Some protein surfaces offer a binder plenty of charge to grab. This one mostly doesn't. The target is an NlpC/P60 family protein from Bacteria, a family that includes many enzymes that cut peptides in bacterial cell walls. The site is the face of a β-sheet, lined with leucine, isoleucine, valine and phenylalanine and interrupted by a few polar residues, with loops at its edges. A binder has to cover the greasy part closely without leaving its own polar groups stranded, and still satisfy the polar spots.

The binder is a nanobody of 113 residues. Both chains are numbered sequentially from their first residue, so the numbers don't follow an antibody scheme.

Target sequence: MQAVEGAKVDYKDDFSNVRPGDLLFFGEKKISHVAISLGGKDYIHQSGDVHINSFDPNTQNYNEKNHKKLKAVRRFF
Starting nanobody: QVQLVESGGGLVQPGRSLRLSCAASGYTISGEPVAWYRQAPGKQRELVASIFGKGYTYYADSVKGRFTISRDNGKNTVYLQMNSLKPEDTAVYYCNVGLEGYWGQGTQVTVSS

In the starting model, the binder's Phe52 and Tyr56 cover the target's Ile44 and Val50, and Tyr58 sits on Leu38. Lys54 forms a salt bridge with Asp49. The backbones of Gly31 and Gly53 each hydrogen-bond to Gln46, while Leu99 rests on Val34. Every structure and every ranking here is a computed estimate, not a laboratory measurement.

The first candidate carries F52N and G101E. Phe52, in CDR2, lies against the target's Ile44, Gln46 and Val50; Gly101, in CDR3, has no steady contact. The pair ranks lower, so the template stays as it was. The model gives no reliable placement for either new side chain. A plausible reason is that asparagine is too small and polar to replace a phenyl ring on a greasy patch, but G101E may share the blame.

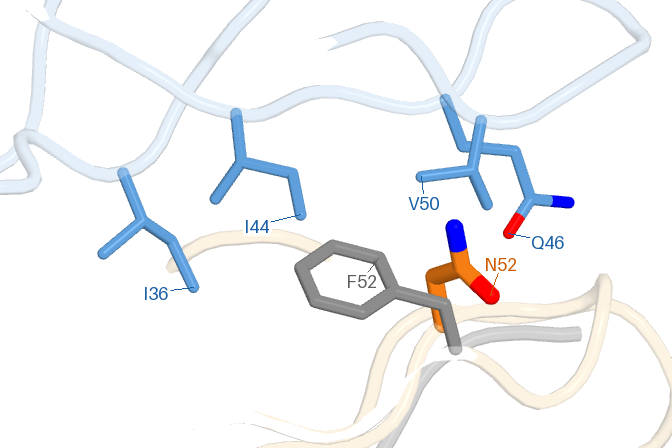
F52N laid onto the earlier design's pose, with the old side chain in gray, the new one in orange and the target's Ile36, Ile44, Gln46 and Val50 in blue. Each close-up shows one of several predicted models, with close polar atoms joined by dashes; the discussion ignores those that don't recur across predictions.

Next come G31N and E100L, again on the starting design. Gly31, in CDR1, gives a backbone hydrogen bond to the target's Gln46, and Glu100, in CDR3, touches nothing steadily. Together they are predicted to be tolerated, with no real movement in rank, and the template is kept. Asn31 now only grazes Gln46, and Leu100 brushes Ala3 and Val34. The contacts don't show why losing the hydrogen bond costs so little.

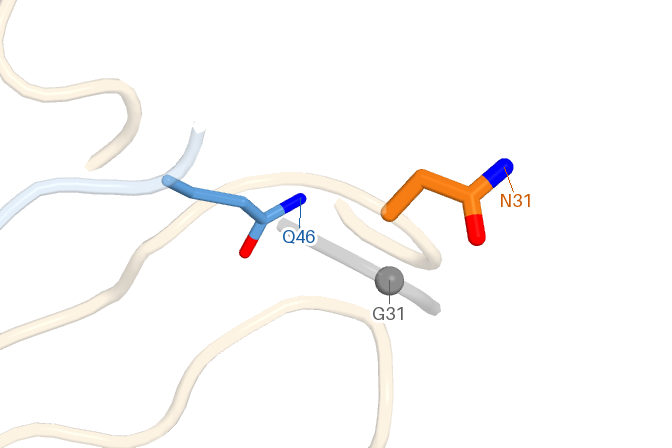
G31N beside the target's Gln46.

The third candidate pairs F52W with Y56V. Phe52 has the contacts described above, and Tyr56 lies on the target's Ile44 and Val50. This pair is superior by the score and becomes the new template. Trp52 keeps all the old contacts and adds Ile36 and His45, while Val56 keeps only Val50. Elsewhere, the backbone of Gly101 gains a hydrogen bond with the backbone of Val4, and Arg45 lets go of Phe76. The larger aromatic surface of tryptophan probably suits this patch, though the pair alone can't say how much Val56 contributes.

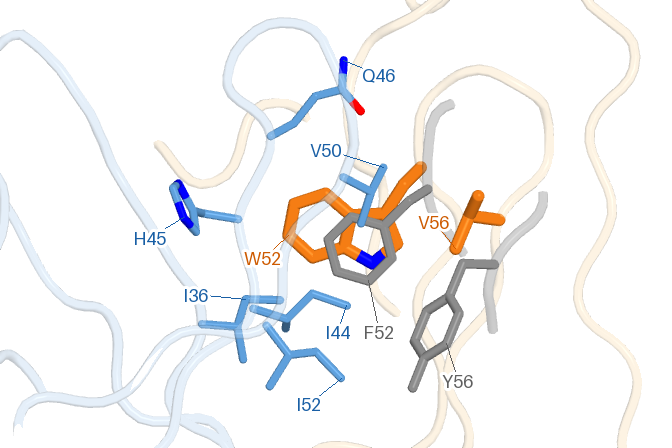
F52W and Y56V with the target's Ile36, Ile44, His45, Gln46, Val50 and Ile52.

Y58F is tried alone on that template. Tyr58, in CDR2, rests on the target's Leu38 and Ile44. The change is expected to leave affinity about where it was, and it isn't carried forward. Phe58 makes only light contact with Ile44. Since the ring stays and only the hydroxyl goes, that hydroxyl is probably not doing much here.

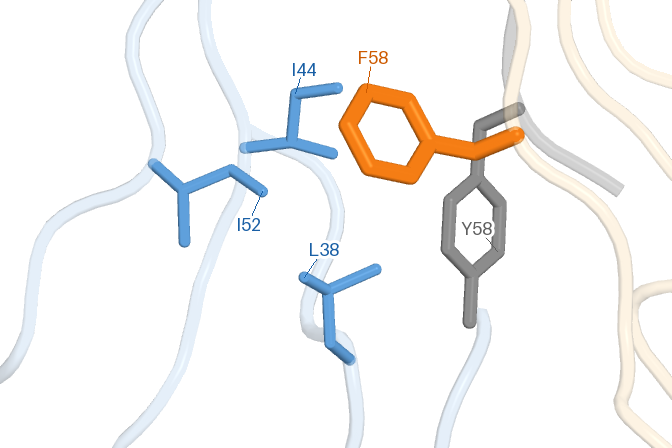
Y58F near the target's Leu38, Ile44 and Ile52.

The following candidate combines G31R and S50Y. Gly31 still offers its backbone hydrogen bond to Gln46, and Ser50, in CDR2, just grazes the target's Ile36. The pair is predicted to be strongly damaging, and the template stands. Neither new residue can be placed with any certainty. Both side chains are far bulkier than the ones they replace, which may be the problem, but the two effects can't be separated.

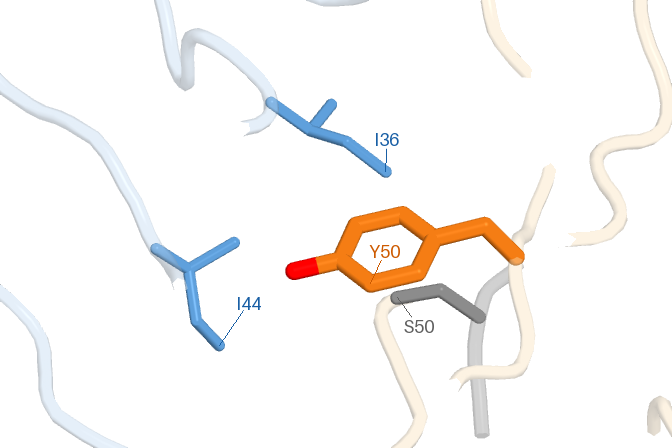
S50Y near the target's Ile36 and Ile44.

S50A changes that same serine by itself, removing its hydroxyl. It ranks lower, and Ser50 stays. Ala50 grazes Ile36 much as serine did, but two hydrogen bonds disappear elsewhere: Gly53 to Gln46, and Gly101 to Val4. The small polar side chain may help hold the surrounding loops in place, although its direct contacts don't show this.

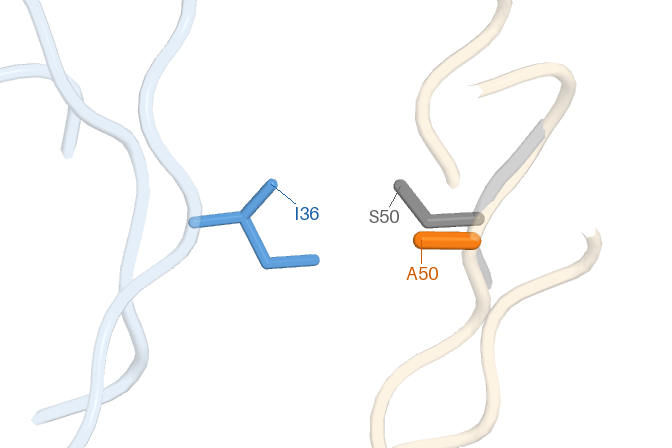
S50A near the target's Ile36.

With Y58K, the tyrosine on Leu38 and Ile44 gives way to a flexible, positively charged side chain. The candidate is far inferior by the score, and Tyr58 remains in the template. No trustworthy position emerges for Lys58. The likely reason is that a charged group pays a heavy price for sitting against two greasy residues.

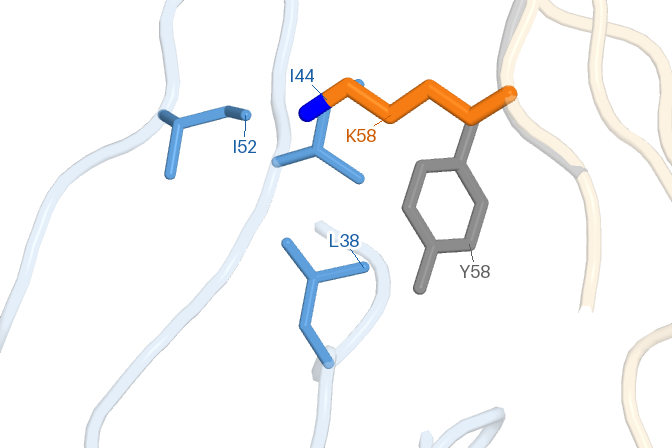
Y58K laid onto the earlier design's pose, with the target's Leu38, Ile44 and Ile52.

V34M and W52F come as a pair. The binder's Val34, in CDR1, has no steady contact with the target, whereas Trp52 covers Ile36, Ile44, His45, Gln46 and Val50. Together they are expected to reduce affinity sharply, and neither is kept. The model is unsure where both new side chains go. Phe52 offers less aromatic surface than tryptophan, but this result can't tell its effect from that of Met34.

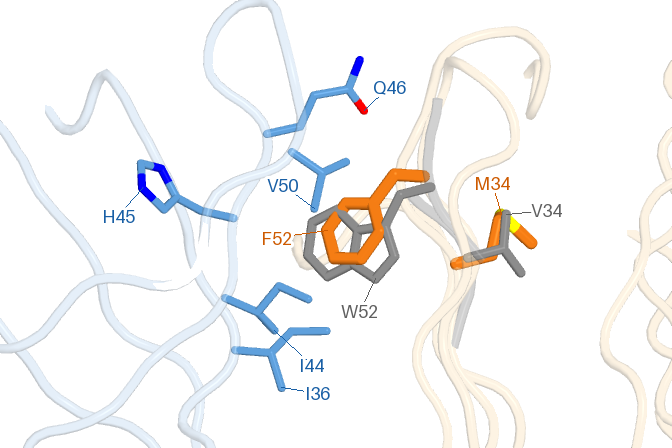
W52F and V34M with the target's Ile36, Ile44, His45, Gln46 and Val50.

G31D puts a negative charge at the position whose backbone bonds to Gln46. It is predicted to be neutral, and Gly31 is retained. Asp31 keeps the same hydrogen bond. That makes sense, because the bond comes from the backbone and doesn't depend on the side chain.

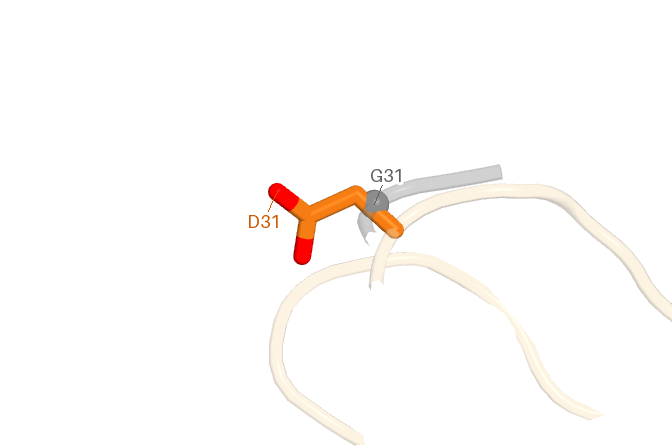
G31D, with no target residue close enough to be drawn.

Y58F returns, this time with N96G. Tyr58 lies on Leu38 and Ile44, and Asn96, in CDR3, lightly touches the target's Leu23. The pair ranks lower, leaving the template unchanged. Phe58 holds both of tyrosine's contacts, but Gly96 has none, Leu99 moves off Ile36, and the hydrogen bond between Gly101 and Val4 is lost. Because Y58F made no difference alone, suspicion falls on N96G, perhaps because glycine loosens the loop.

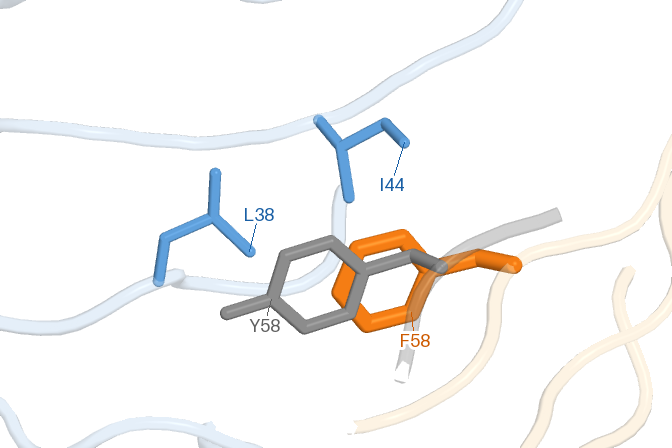
Y58F near the target's Leu38 and Ile44.

Two glycines change in the next candidate, G53A and G101Y. The backbone of Gly53 hydrogen-bonds to Gln46, and that of Gly101 to the backbone of Val4. The result is predicted to be severely damaging, and both glycines stay. Neither replacement settles into a dependable position. Tyrosine is a very large addition where there was no side chain at all, so crowding is a reasonable guess, but the pair leaves it open.

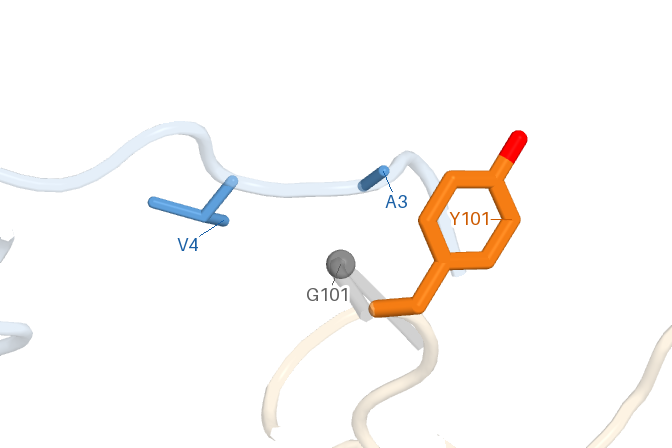
G101Y laid onto the earlier design's pose, with the target's Ala3 and Val4.

W52F is now tested alone, against the tryptophan that covers Ile36, Ile44, His45, Gln46 and Val50. It is inferior by the score, and Trp52 is kept. Phe52 still meets Ile44, His45 and Val50 but loses Ile36 and Gln46, even as Arg45 regains Phe76. The smaller ring probably covers too little of the patch.

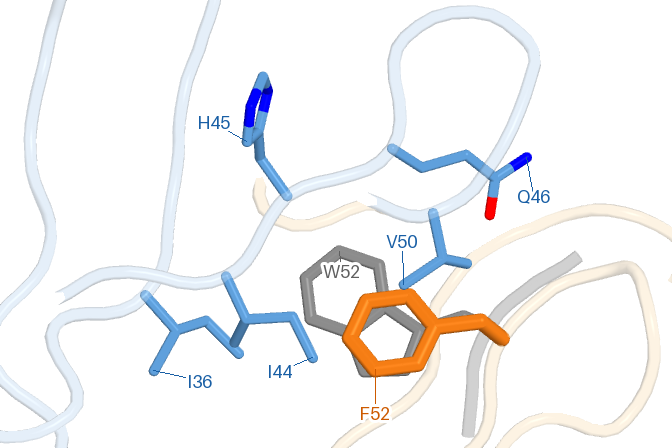
W52F with the target's Ile36, Ile44, His45, Gln46 and Val50.

G101I isolates the CDR3 glycine, whose backbone bonds to Val4. The change is expected to reduce affinity by a wide margin, so Gly101 remains. The model can't settle on a position for Ile101. Even a greasy side chain fares badly here, which suggests that there is little room for one.

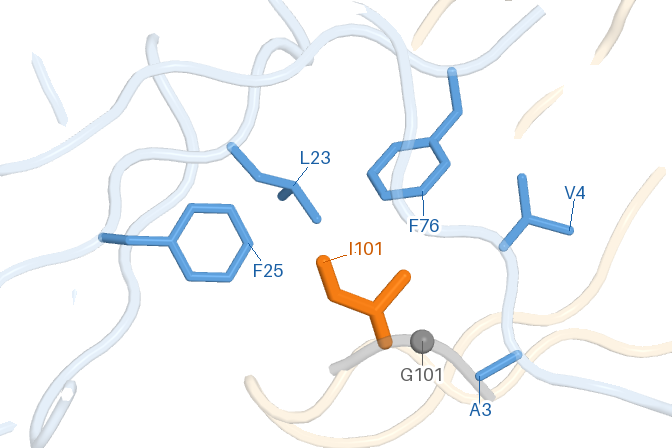
G101I laid onto the earlier design's pose, with the target's Ala3, Val4, Leu23, Phe25 and Phe76.

G53I does the same for the CDR2 glycine, known so far only for its backbone bond to Gln46. It ranks higher and joins the template. Ile53 keeps that hydrogen bond, and its new side chain lies against Gln46, Gly48 and Asp49. Gln44 also settles on Arg19, and Leu99 on Leu23. The likely gain is extra surface covered at no cost to the backbone bond.

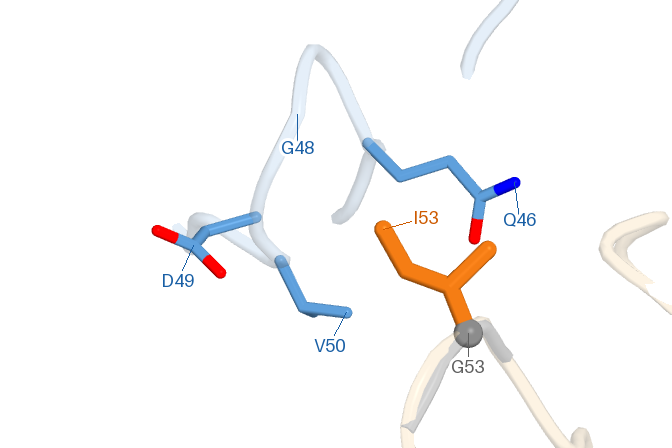
G53I with the target's Gln46, Gly48, Asp49 and Val50.

Y58L and E100P follow together. In the current template, Tyr58 sits on Leu38 and Glu100 lightly touches Leu23. The pair is predicted to be advantageous, and both changes are carried forward. Leu58 reaches Leu38 and Ile44, while Pro100 rests on Phe25. Pro33 now meets Gln46, and Lys54 lies closer along Asp49; in exchange, Ile53 leaves Gly48, and Leu99 leaves Leu23 and Ala35. Swapping a charged side chain for a greasy one near phenylalanine is sensible chemistry, but the two changes aren't separated.

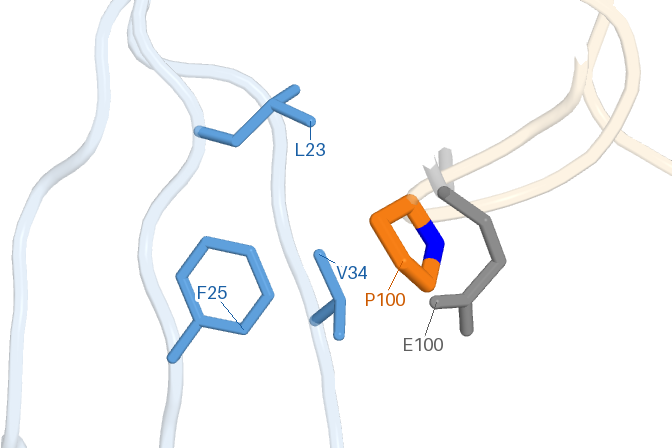
E100P with the target's Leu23, Phe25 and Val34.

W52F appears again, now with K54S. Trp52 has its five familiar contacts, and Lys54 holds its salt bridge with Asp49. This candidate falls far below the template, which doesn't change. Neither new residue has a position worth trusting. Serine carries no charge to pair with Asp49, and losing that on top of the tryptophan may explain the size of the drop.

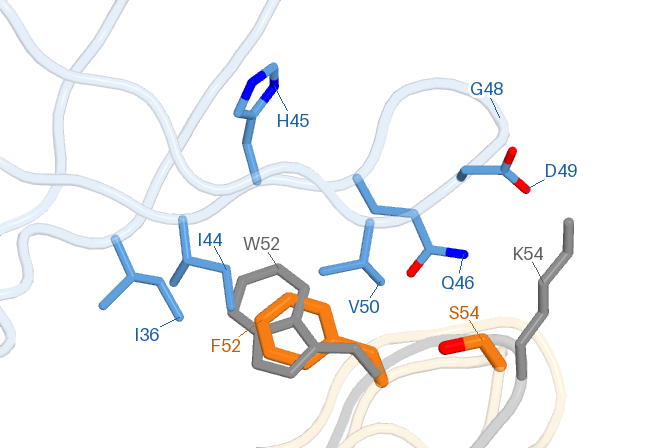
W52F and K54S with the target's Ile36, Ile44, His45, Gln46, Gly48, Asp49 and Val50.

P33S and P100F are next. Pro33, in CDR1, lies against Gln46, and Pro100 against Phe25. The pair is predicted to be damaging, and both prolines stay. Ser33 only skims Gln46, Phe100 shifts to Val34, and Leu58 loses Leu38, though Leu99 gains Ala35. The disturbed packing fits the lower rank, but doesn't show which change is responsible.

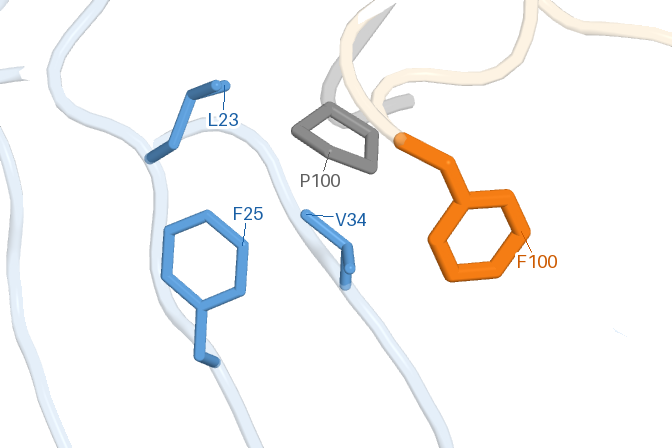
P100F with the target's Leu23, Phe25 and Val34.

P100F alone helps to untangle that. Pro100 starts out on Phe25, as before. The single change is also inferior by the score, and proline is retained. Phe100 still rests on Phe25, and Leu99 even gains Ala35, so the contacts don't explain the loss. Proline's rigidity may matter more than its reach.

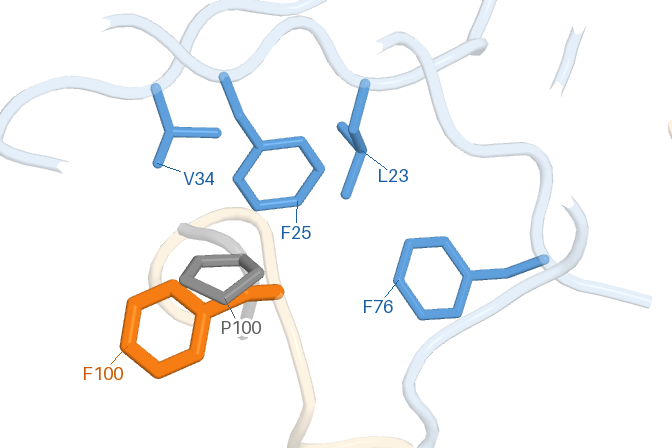
P100F with the target's Leu23, Phe25, Val34 and Phe76.

P100W tries a still larger ring at the same place on Phe25. It ranks lower, and Pro100 stays. Trp100 gives up Phe25 for the target's Met1, Ile31, Ser32 and Val34; Ile53 regains Gly48 and Leu99 gains Ala35, but Leu58 loses Leu38. A side chain this large probably disturbs neighboring packing, so more contacts don't bring a better rank.

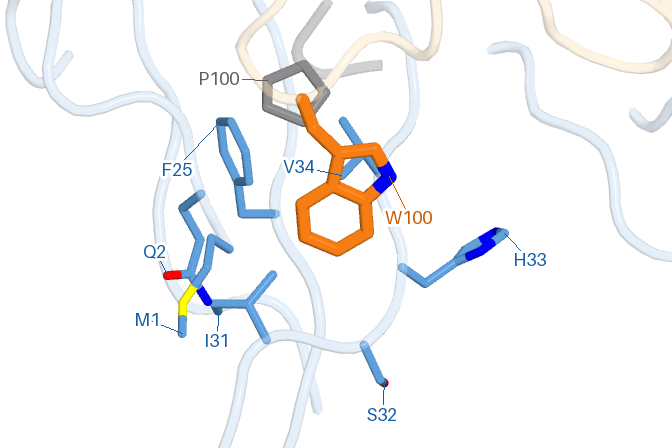
P100W with the target's Met1, Gln2, Phe25, Ile31, Ser32, His33 and Val34.

The best design overall is therefore the one with F52W, G53I, Y56V, Y58L and E100P, which ranks far above the start by prediction.

Final nanobody: QVQLVESGGGLVQPGRSLRLSCAASGYTISGEPVAWYRQAPGKQRELVASIWIKGVTLYADSVKGRFTISRDNGKNTVYLQMNSLKPEDTAVYYCNVGLPGYWGQGTQVTVSS

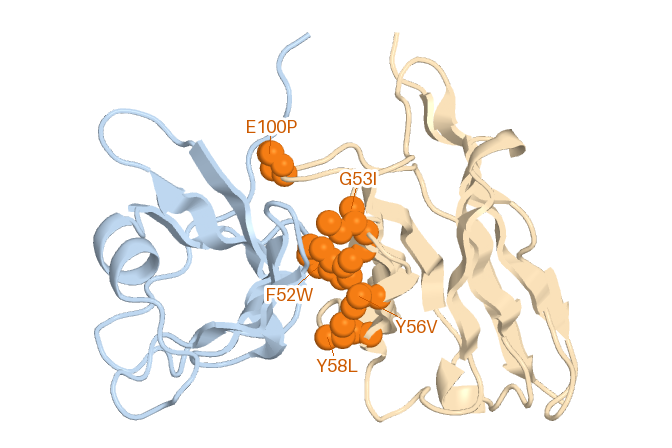
The whole final complex, with the target in pale blue, the binder in pale orange and the side chains that differ from the start as orange spheres.

What do the predictions favor against this target? Above all, a large aromatic side chain at position 52: tryptophan covers Ile36, Ile44, His45, Gln46 and Val50, and phenylalanine alone in its place ranks lower. Beside it, position 53 favors isoleucine, which adds side-chain contact while its backbone keeps hold of Gln46. Position 58 wants an uncharged, greasy surface over Leu38 and Ile44. Phenylalanine does about as well as tyrosine, leucine belongs to a successful pair, and lysine is strongly disfavored. Valine at 56 also arrived in a successful pair, so its own value is unproven.

Position 54 appears to want a positive charge for Asp49, though its loss was seen only alongside W52F. At 100, proline on Phe25 outranks both larger aromatic residues, while its advantage over glutamate was never tested alone. Position 101 should stay glycine: isoleucine alone is heavily penalized, and the pairs that put glutamate or tyrosine there also rank lower. Ser50 is worth keeping, and probably Asn96 too. Position 31 is more forgiving, since aspartate changes little, but arginine appeared only in a poor pair.

Leu99, Tyr37, Arg45, Leu47 and Trp103 complete the modelled interface and were never varied, so their importance is inferred from contacts alone. The broad pattern is to cover the greasy sheet closely, match Asp49 with a positive charge, and avoid both charge over Leu38 and Ile44 and bulk at Gly101.